The binder covers a greasy, aromatic patch on a helix near the target's C-terminal end, together with the short N-terminal strand beside it. The target is a WXG100 family type VII secretion target from Bacillota, and the chain shown may be one domain of it. The binder is a nanobody.

Target sequence: MSFYIKVDHSKFDATASEIESYITKFKKNMSSADKEVTSLRSSWDGNDYNQFQNQWQKVSGADSTSQQMIKSLENYAKFLRYSSSQYKEAQTKAVNKANSL

Starting nanobody: EVQLVESGGGTVQPGGSLRLSCEVSGTTISGLFSGWDRQAPGKQRELVATIFSDGILFYADSVKGRFAISRDKDKNTVYLEMNNLKPEDTAVYYCDVLAERGSSLVRLGSWGQGTQVTVSS

This is the structural model for those sequences.
Amino acid sequence: MSFYIKVDHSKFDATASEIESYITKFKKNMSSADKEVTSLRSSWDGNDYNQFQNQWQKVSGADSTSQQMIKSLENYAKFLRYSSSQYKEAQTKAVNKANSL
Amino acid sequence: EVQLVESGGGTVQPGGSLRLSCEVSGTTISGLFSGWDRQAPGKQRELVATIFSDGILFYADSVKGRFAISRDKDKNTVYLEMNNLKPEDTAVYYCDVLAERGSSLVRLGSWGQGTQVTVSS
Repeated sequence: MSFYIKVDHSKFDATASEIESYITKFKKNMSSADKEVTSLRSSWDGNDYNQFQNQWQKVSGADSTSQQMIKSLENYAKFLRYSSSQYKEAQTKAVNKANSL
Repeated sequence: EVQLVESGGGTVQPGGSLRLSCEVSGTTISGLFSGWDRQAPGKQRELVATIFSDGILFYADSVKGRFAISRDKDKNTVYLEMNNLKPEDTAVYYCDVLAERGSSLVRLGSWGQGTQVTVSS
């Protein structure tokens, strides 16, 4: 009995789209927050701002946990897209072969 | 030029174990996605397991808990340990390595000949 389930691969595209949308929203929100944090320096100087900015960098910096999470989500979405495209390519070849009979 | 050579297949009884190897030449597997697909006679090729560039492991539901993917960067080799083998695991197993190209993944090299795994019932 065949155990390949088409539903799993179509779920891959839908799941990838949800992950991609989340990443886009997250990056936009972080970019907006970075802008606001940076603009506070022009009106809020001193040790208090420096301490706040240090905490912010732990969340938003290049090696932060947030950026590591985004990279992992990007890898998942890329892989789901690749897996879905392999399935679609195989399905298209089967249809084309049947049509050429 | 990237080349993939699969080995380690064979015939085993149900419940048996095998370890597949994929030697990769022409590129380093560091920073790549590496994985295994399989194809049984008359069926479409299906995903088995992948190790992501960041080390995250992905398994098909049908093999989860029974198979383990790993890699050895020094030997530039990808492994698949298969335990508690079942007749439905009978297939030709193919190795795959993927590189990031922008927001996409692209398979490197041509498909190898694969390695046959046969689980006699």

Nanobody residues are numbered sequentially along the chain, not by an antibody scheme.

On the target, the helix offers Y76, F79 and Y82 as its greasy core, with S72 and N75 as polar neighbors and K71 and K78 as positive charges. The strand runs from S2 to I5. In the starting model, the nanobody's F33, L47, T50, F52 and F58 gather around F79, D54 hydrogen-bonds to S72 and N75, and E100 forms salt bridges with K71 and K78. L98, L105 and R107 lie against Y82.

Everything here is computed: a structure prediction model's interface score, not a laboratory assay, decides how each variant fares. Each variant is compared with the template, the best design so far.

### F52M + L105I

In the template, F52 (CDR2) sits against target residues N75, Y76 and F79, while L105 (CDR3) covers K78, F79 and Y82. The calculation disfavors this variant, so the template is unchanged. Neither new side chain is placed reliably, so there are no new contacts to compare. Losing the aromatic ring at 52 may contribute, but the two mutations cannot be separated.

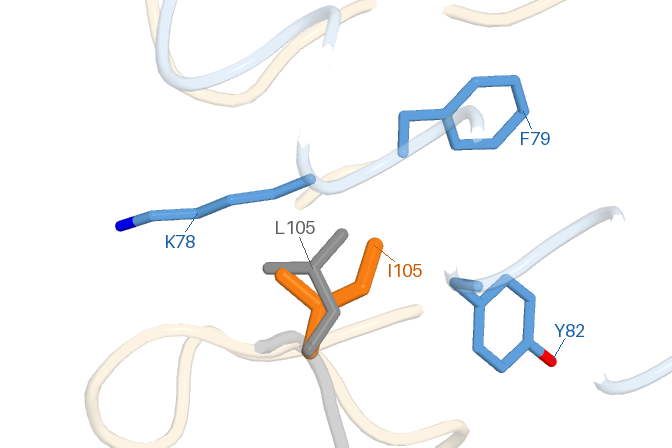
L105I near target residues K78, F79 and Y82, with the old side chain in gray, the new one in orange and the target in blue. In every panel, a dashed line is a polar contact in that particular model; the text counts only contacts that most of the models share.

### L98T + R107V

Both residues are in CDR3, and both rest against the target's Y82. Predicted affinity falls sharply, and the template stays. The model does not settle on a trustworthy position for T98 or V107. Two shorter side chains may together leave Y82 poorly covered, though the share of each is unknown.

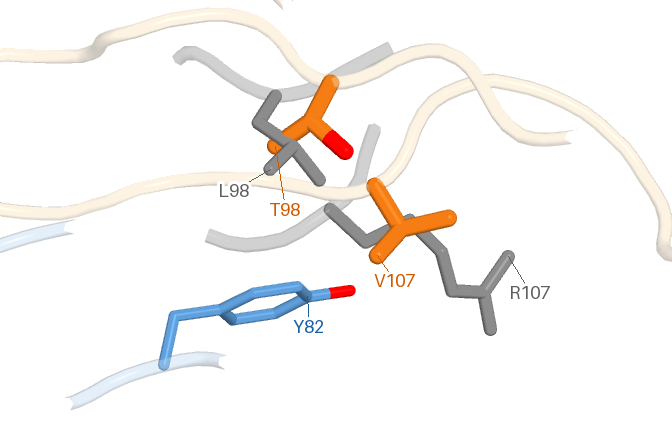
L98T and R107V beside the target's Y82.

### F58L

F58, in CDR2, lies against the target's Y76 and F79. The mutation is predicted to be beneficial, and L58 joins the template. Leucine keeps both helix contacts and adds F3 and I5 on the strand, while the nanobody's L47 now reaches V7. A compact, flexible aliphatic side chain probably fits between helix and strand better than a flat ring.

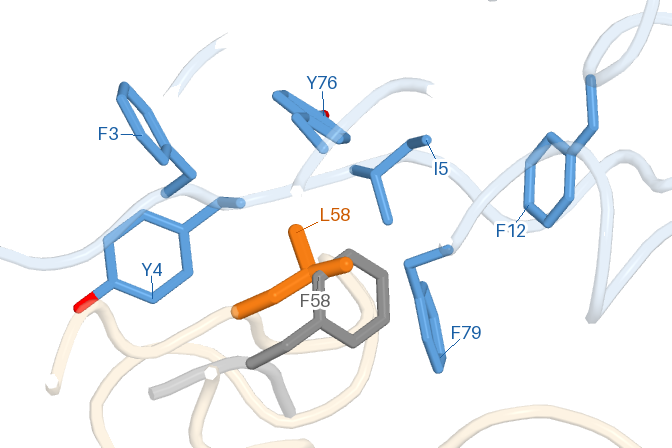
F58L among target residues F3, Y4, I5, F12, Y76 and F79.

### L98P

L98 now touches F79 as well as Y82 on the target. With proline in its place, the variant is expected to be a much weaker binder, and the template is kept. No dependable placement emerges for P98. Proline is rigid and lacks a backbone NH, so it may disturb the shape of the CDR3 loop.

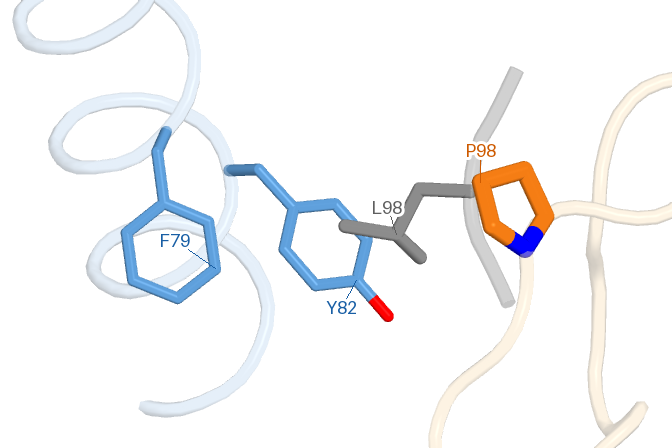
L98P laid onto the earlier design's pose, near target residues F79 and Y82.

### L58R + E100R

L58 is surrounded by the target's F3, I5, Y76 and F79, and E100 pairs with the lysines K71 and K78. This variant ranks far lower than the template, which is retained. Neither arginine has a reliable modelled position. Charge suits both sites poorly: R58 would enter a greasy pocket, and R100 would face two lysines of like charge. Which matters more is not resolved.

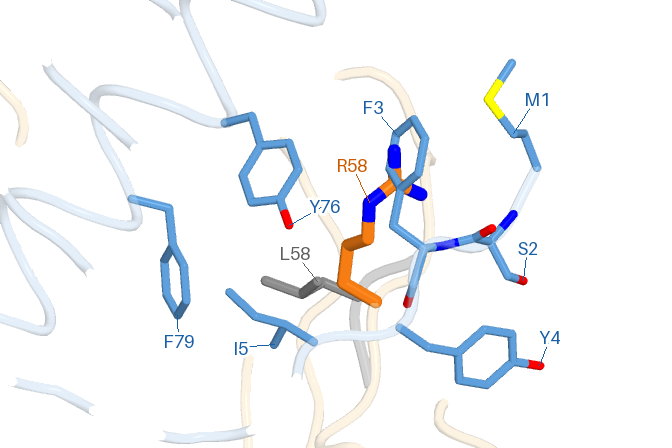
L58R laid onto the earlier design's pose, among target residues M1, S2, F3, Y4, I5, Y76 and F79.

### D54E + L98A

In the current template, D54 (CDR2) hydrogen-bonds to the target's S72, and L98 touches F79 and Y82. The calculation favors the pair, and both mutations enter the template. E54 bonds to S72 and N75, perhaps because its longer side chain has more reach. A98 keeps Y82 but gives up F79, and the nanobody's D96 now leans on Y82 too. The gain belongs to the pair, since neither mutation is tested alone.

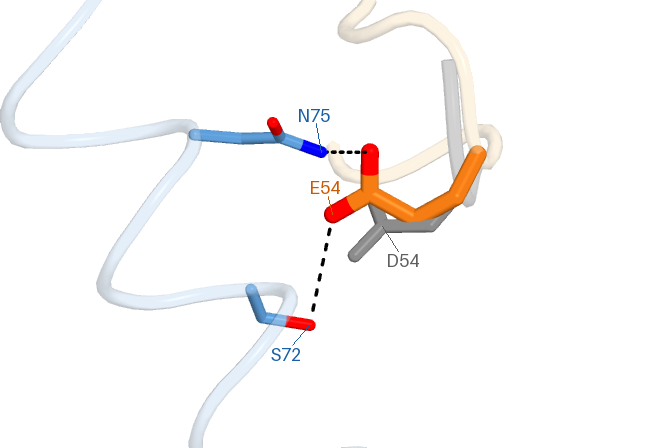
D54E beside target residues S72 and N75.

### L58I

L58 still fills the space between the target's F3, I5, Y76 and F79. Changing it to isoleucine is predicted to be deleterious, so leucine remains in the template. I58 holds F3, I5 and Y76 but loses F79, and E54 loses its hydrogen bond to S72. New contacts from L47 to I5 and from the backbone of G102 to K78 do not make up for this. Isoleucine is as greasy as leucine, so the different branching is the likelier problem.

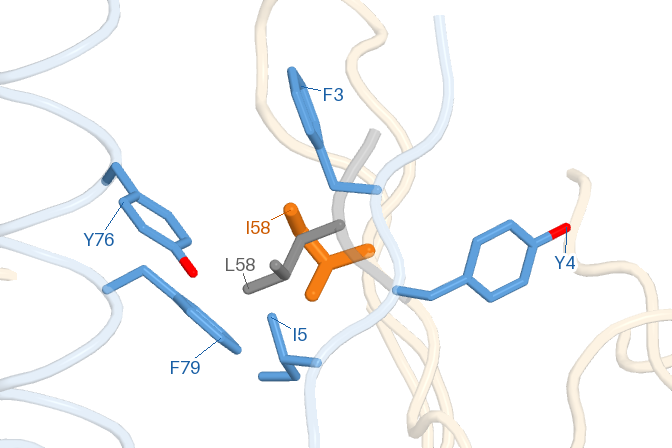
L58I among target residues F3, Y4, I5, Y76 and F79.

### Y59K + L105I

Y59, in CDR2, pairs through its backbone with the target's F3 and I5, while its side chain covers S2 and Y4. L105 touches K78, F79 and Y82. Together, the mutations make the variant an expected weaker binder, and the template stands. K59 keeps the backbone pairing and Y4 but loses S2, whereas I105 keeps all its contacts. R45 even gains a backbone hydrogen bond to H9. Loss of the tyrosine ring may play a part, but the contacts explain the drop only partly.

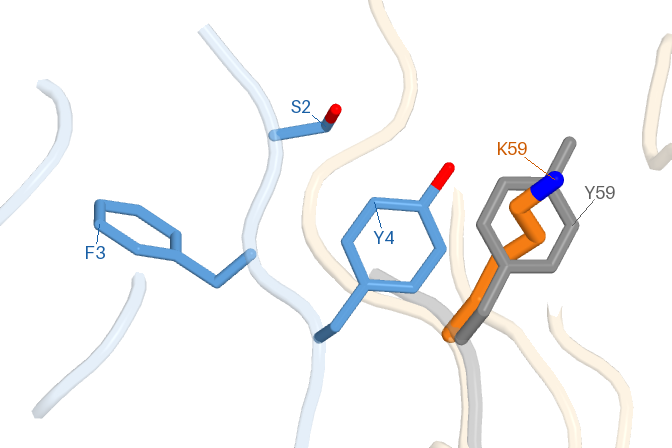
Y59K near target residues S2, F3 and Y4.

### S53A + L58F

S53 (CDR2) hydrogen-bonds to the target's N75, and L58 fills the pocket formed by F3, I5, Y76 and F79. Predicted affinity falls, leaving the template as it was. A53 makes no lasting contact with the target, and F58 holds only F3 and Y76. E54 also loses S72, and I56 loses M1. Alanine cannot replace the serine's side-chain hydrogen bond, but the phenylalanine changes at the same time, so the blame cannot be divided.

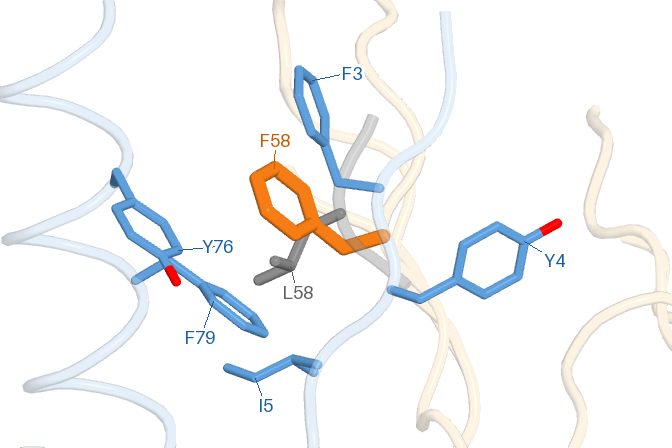
L58F, from the variant with S53A, among target residues F3, Y4, I5, Y76 and F79.

### E54D + L58F

Here E54 bonds to the target's S72 and N75, and L58 again touches F3, I5, Y76 and F79. The variant ranks lower, and neither mutation is carried forward. D54 keeps N75 but not S72. F58 once more misses I5 and F79, and I56 lets go of M1. A shorter acid and a bulkier ring may both cost something, but this pair does not show how much each does.

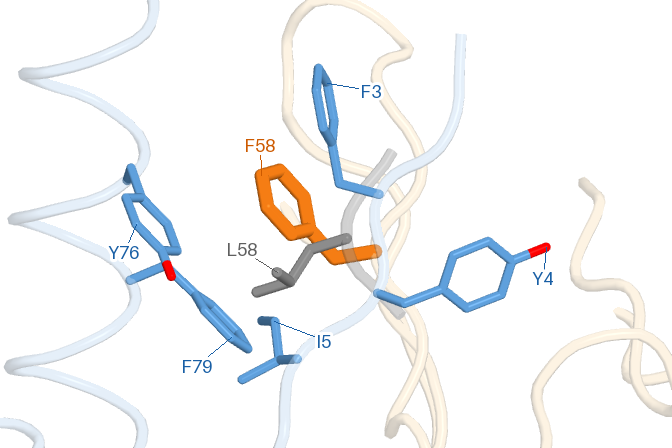
L58F, from the variant with E54D, among target residues F3, Y4, I5, Y76 and F79.

### L57F + R107F

L57, in CDR2, forms backbone hydrogen bonds with the target's M1 and F3 and rests its side chain on S2. R107 lies over Y82. The calculation strongly disfavors the variant, and the template does not change. Neither phenylalanine is confidently placed, so the contacts give no explanation, and the two effects stay entangled.

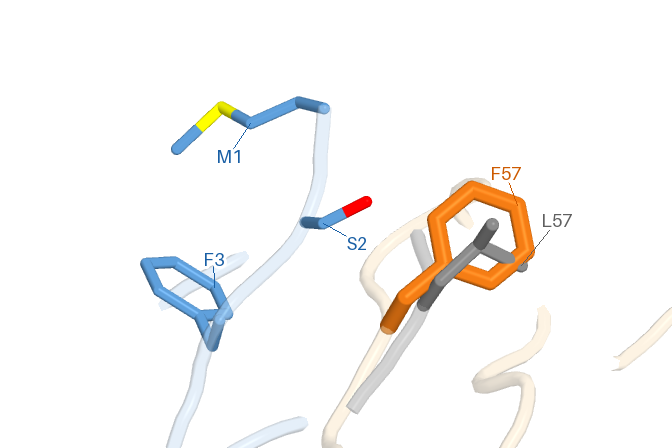
L57F laid onto the earlier design's pose, beside target residues M1, S2 and F3.

### I56T + L57E

I56 (CDR2) touches the target's M1 and F3. Its neighbor L57 bonds to the same two residues through its backbone and has its side chain against S2. Predicted affinity rises, and the template takes on both mutations. T56 keeps M1 and F3 and adds a hydrogen bond to S72, while E57 keeps its backbone pairing without touching S2. E54 loses S72, and Y59 loses S2. Threonine's hydroxyl, a polar match for S72, may help, but the gain is shared with L57E.

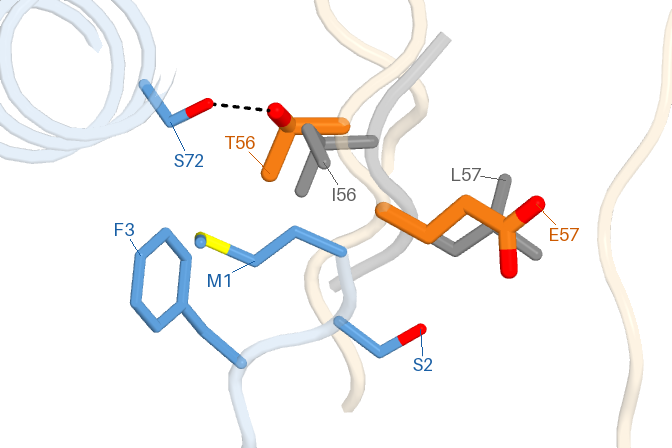
I56T and L57E near target residues M1, S2, F3 and S72.

### T50Y + L58K

T50 (CDR2) sits against the target's F79, close to L58 in its pocket of F3, I5, Y76 and F79. The pair is predicted to be strongly deleterious, and the template is kept. Neither new residue has a dependable pose. A lysine charge among greasy side chains is a likely cost, and the much larger tyrosine may add to it.

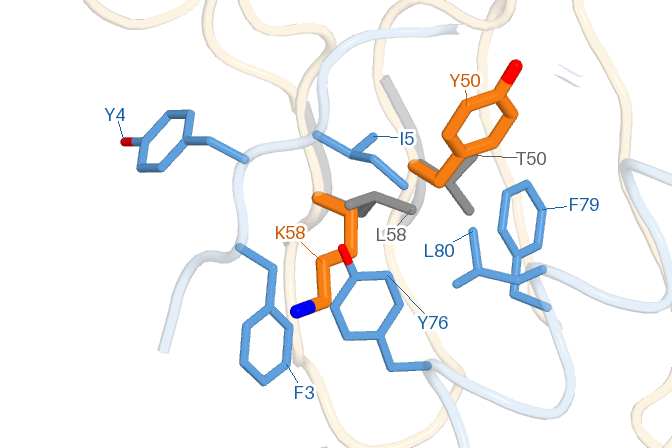
T50Y and L58K laid onto the earlier design's pose, among target residues F3, Y4, I5, Y76, F79 and L80.

### L105W + S103D

L105 spans the target's K78, F79 and Y82, and S103, also in CDR3, makes only marginal contact with K78. This variant is expected to be far weaker, so the template remains. Neither W105 nor D103 is positioned with confidence. Tryptophan is much larger than leucine and may not fit, though the pair alone cannot prove that.

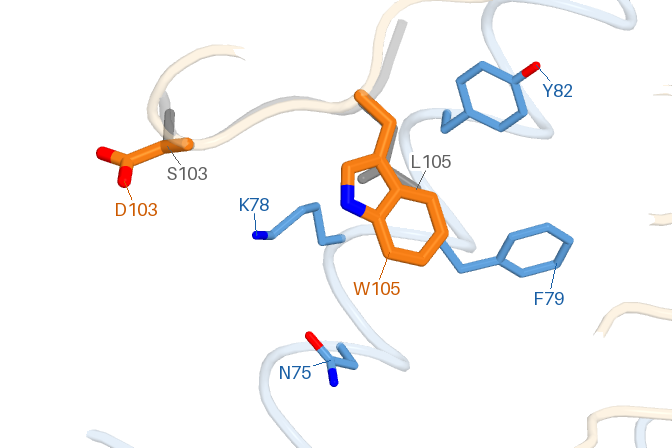
L105W and S103D near target residues N75, K78, F79 and Y82.

### F52P + L105I

F52 now meets the target's F3 as well as N75, Y76 and F79, and L105 covers K78, F79 and Y82. Predicted affinity drops steeply, and the template is unchanged. The model commits to no position for either new residue. Proline removes the aromatic ring and stiffens the backbone, a plausible double cost, but L105I is present too.

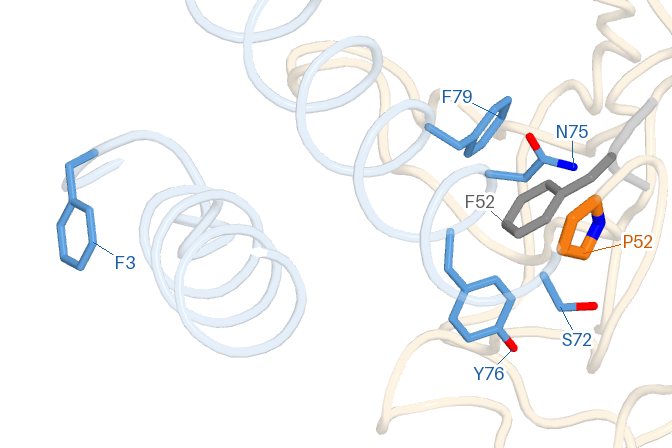
F52P near target residues F3, S72, N75, Y76 and F79.

### L58Y

L58 is the only residue changed, and it touches the target's F3, I5, Y76 and F79. The calculation ranks the tyrosine variant far lower, and leucine stays. Y58 has no reliable placement. It brings both extra bulk and a polar hydroxyl to a greasy pocket, which probably suits neither.

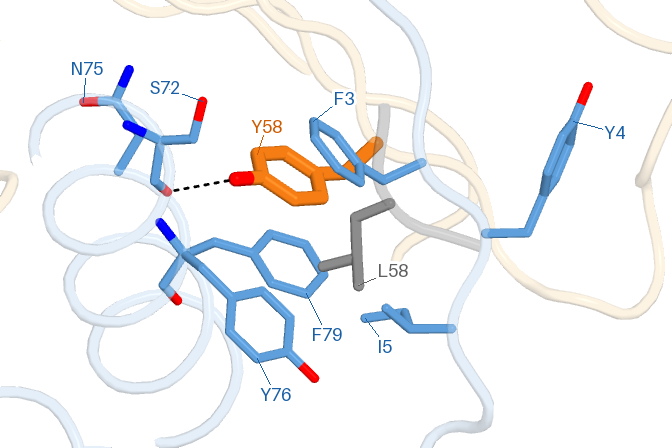
L58Y among target residues F3, Y4, I5, S72, N75, Y76 and F79.

### A98I + S103D

A98 touches the target's Y82, and S103 only grazes K78. The pair is predicted to be neutral, and the template is left alone. I98 reaches F79 as well as Y82, while D103 still only grazes K78. The added greasy contact evidently brings no clear benefit in the calculation, and the contacts do not show why.

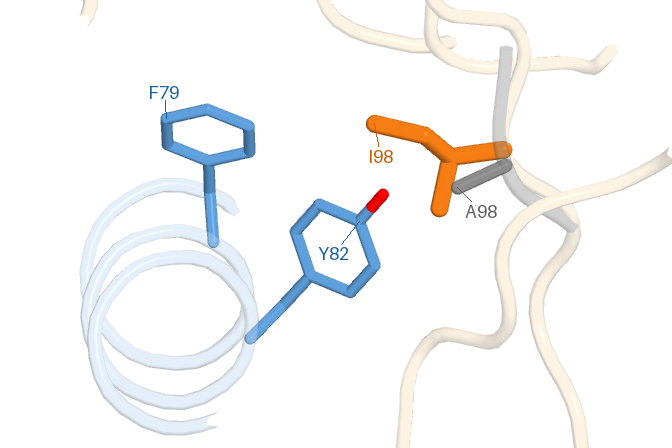
A98I beside target residues F79 and Y82.

### The final template

The best design carries D54E + I56T + L57E + F58L + L98A and is predicted to bind far better than the starting nanobody. Its modelled interface is only moderately confident.

Final nanobody: EVQLVESGGGTVQPGGSLRLSCEVSGTTISGLFSGWDRQAPGKQRELVATIFSEGTELYADSVKGRFAISRDKDKNTVYLEMNNLKPEDTAVYYCDVAAERGSSLVRLGSWGQGTQVTVSS

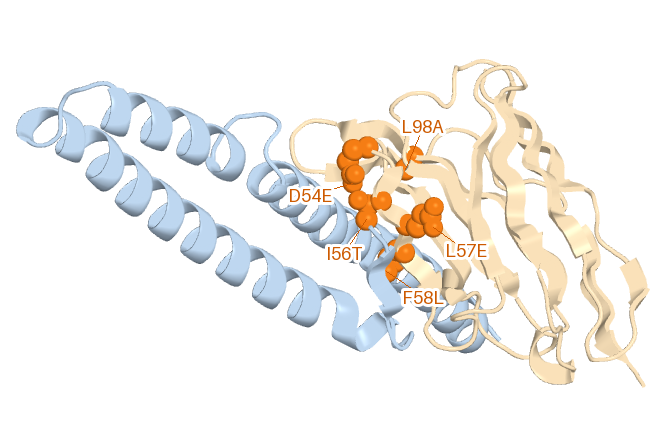
The whole final complex, with the target in pale blue, the nanobody in pale orange and the side chains that differ from the start as orange spheres.

### What this target wants from a binder

The predictions favor a greasy center with polar contacts around it. Position 58 is the clearest case. Leucine, touching F3, I5, Y76 and F79, outranks phenylalanine, isoleucine and tyrosine in single changes. Arginine and lysine also fail there, though always with a partner mutation.

Around it, the predictions favor keeping F52 aromatic and L105 as leucine. Every replacement at these sites ranks lower, but always in a pair. At 98, a small or greasy residue is tolerated against Y82, while proline is strongly disfavored. R107 also covers Y82, and both variants that replace it fare badly, again alongside other mutations.

At the polar edge, an acid at 54 and threonine at 56 suit S72 and N75, and E100 suits the lysines. Along the strand, residues 57 and 59 pair through their backbones, so the side chain at 57 can be glutamate, while tyrosine remains the favored choice at 59. The things to avoid are charge in the 58 pocket, positive charge facing K71 and K78, and proline at 98 or, more tentatively, at 52.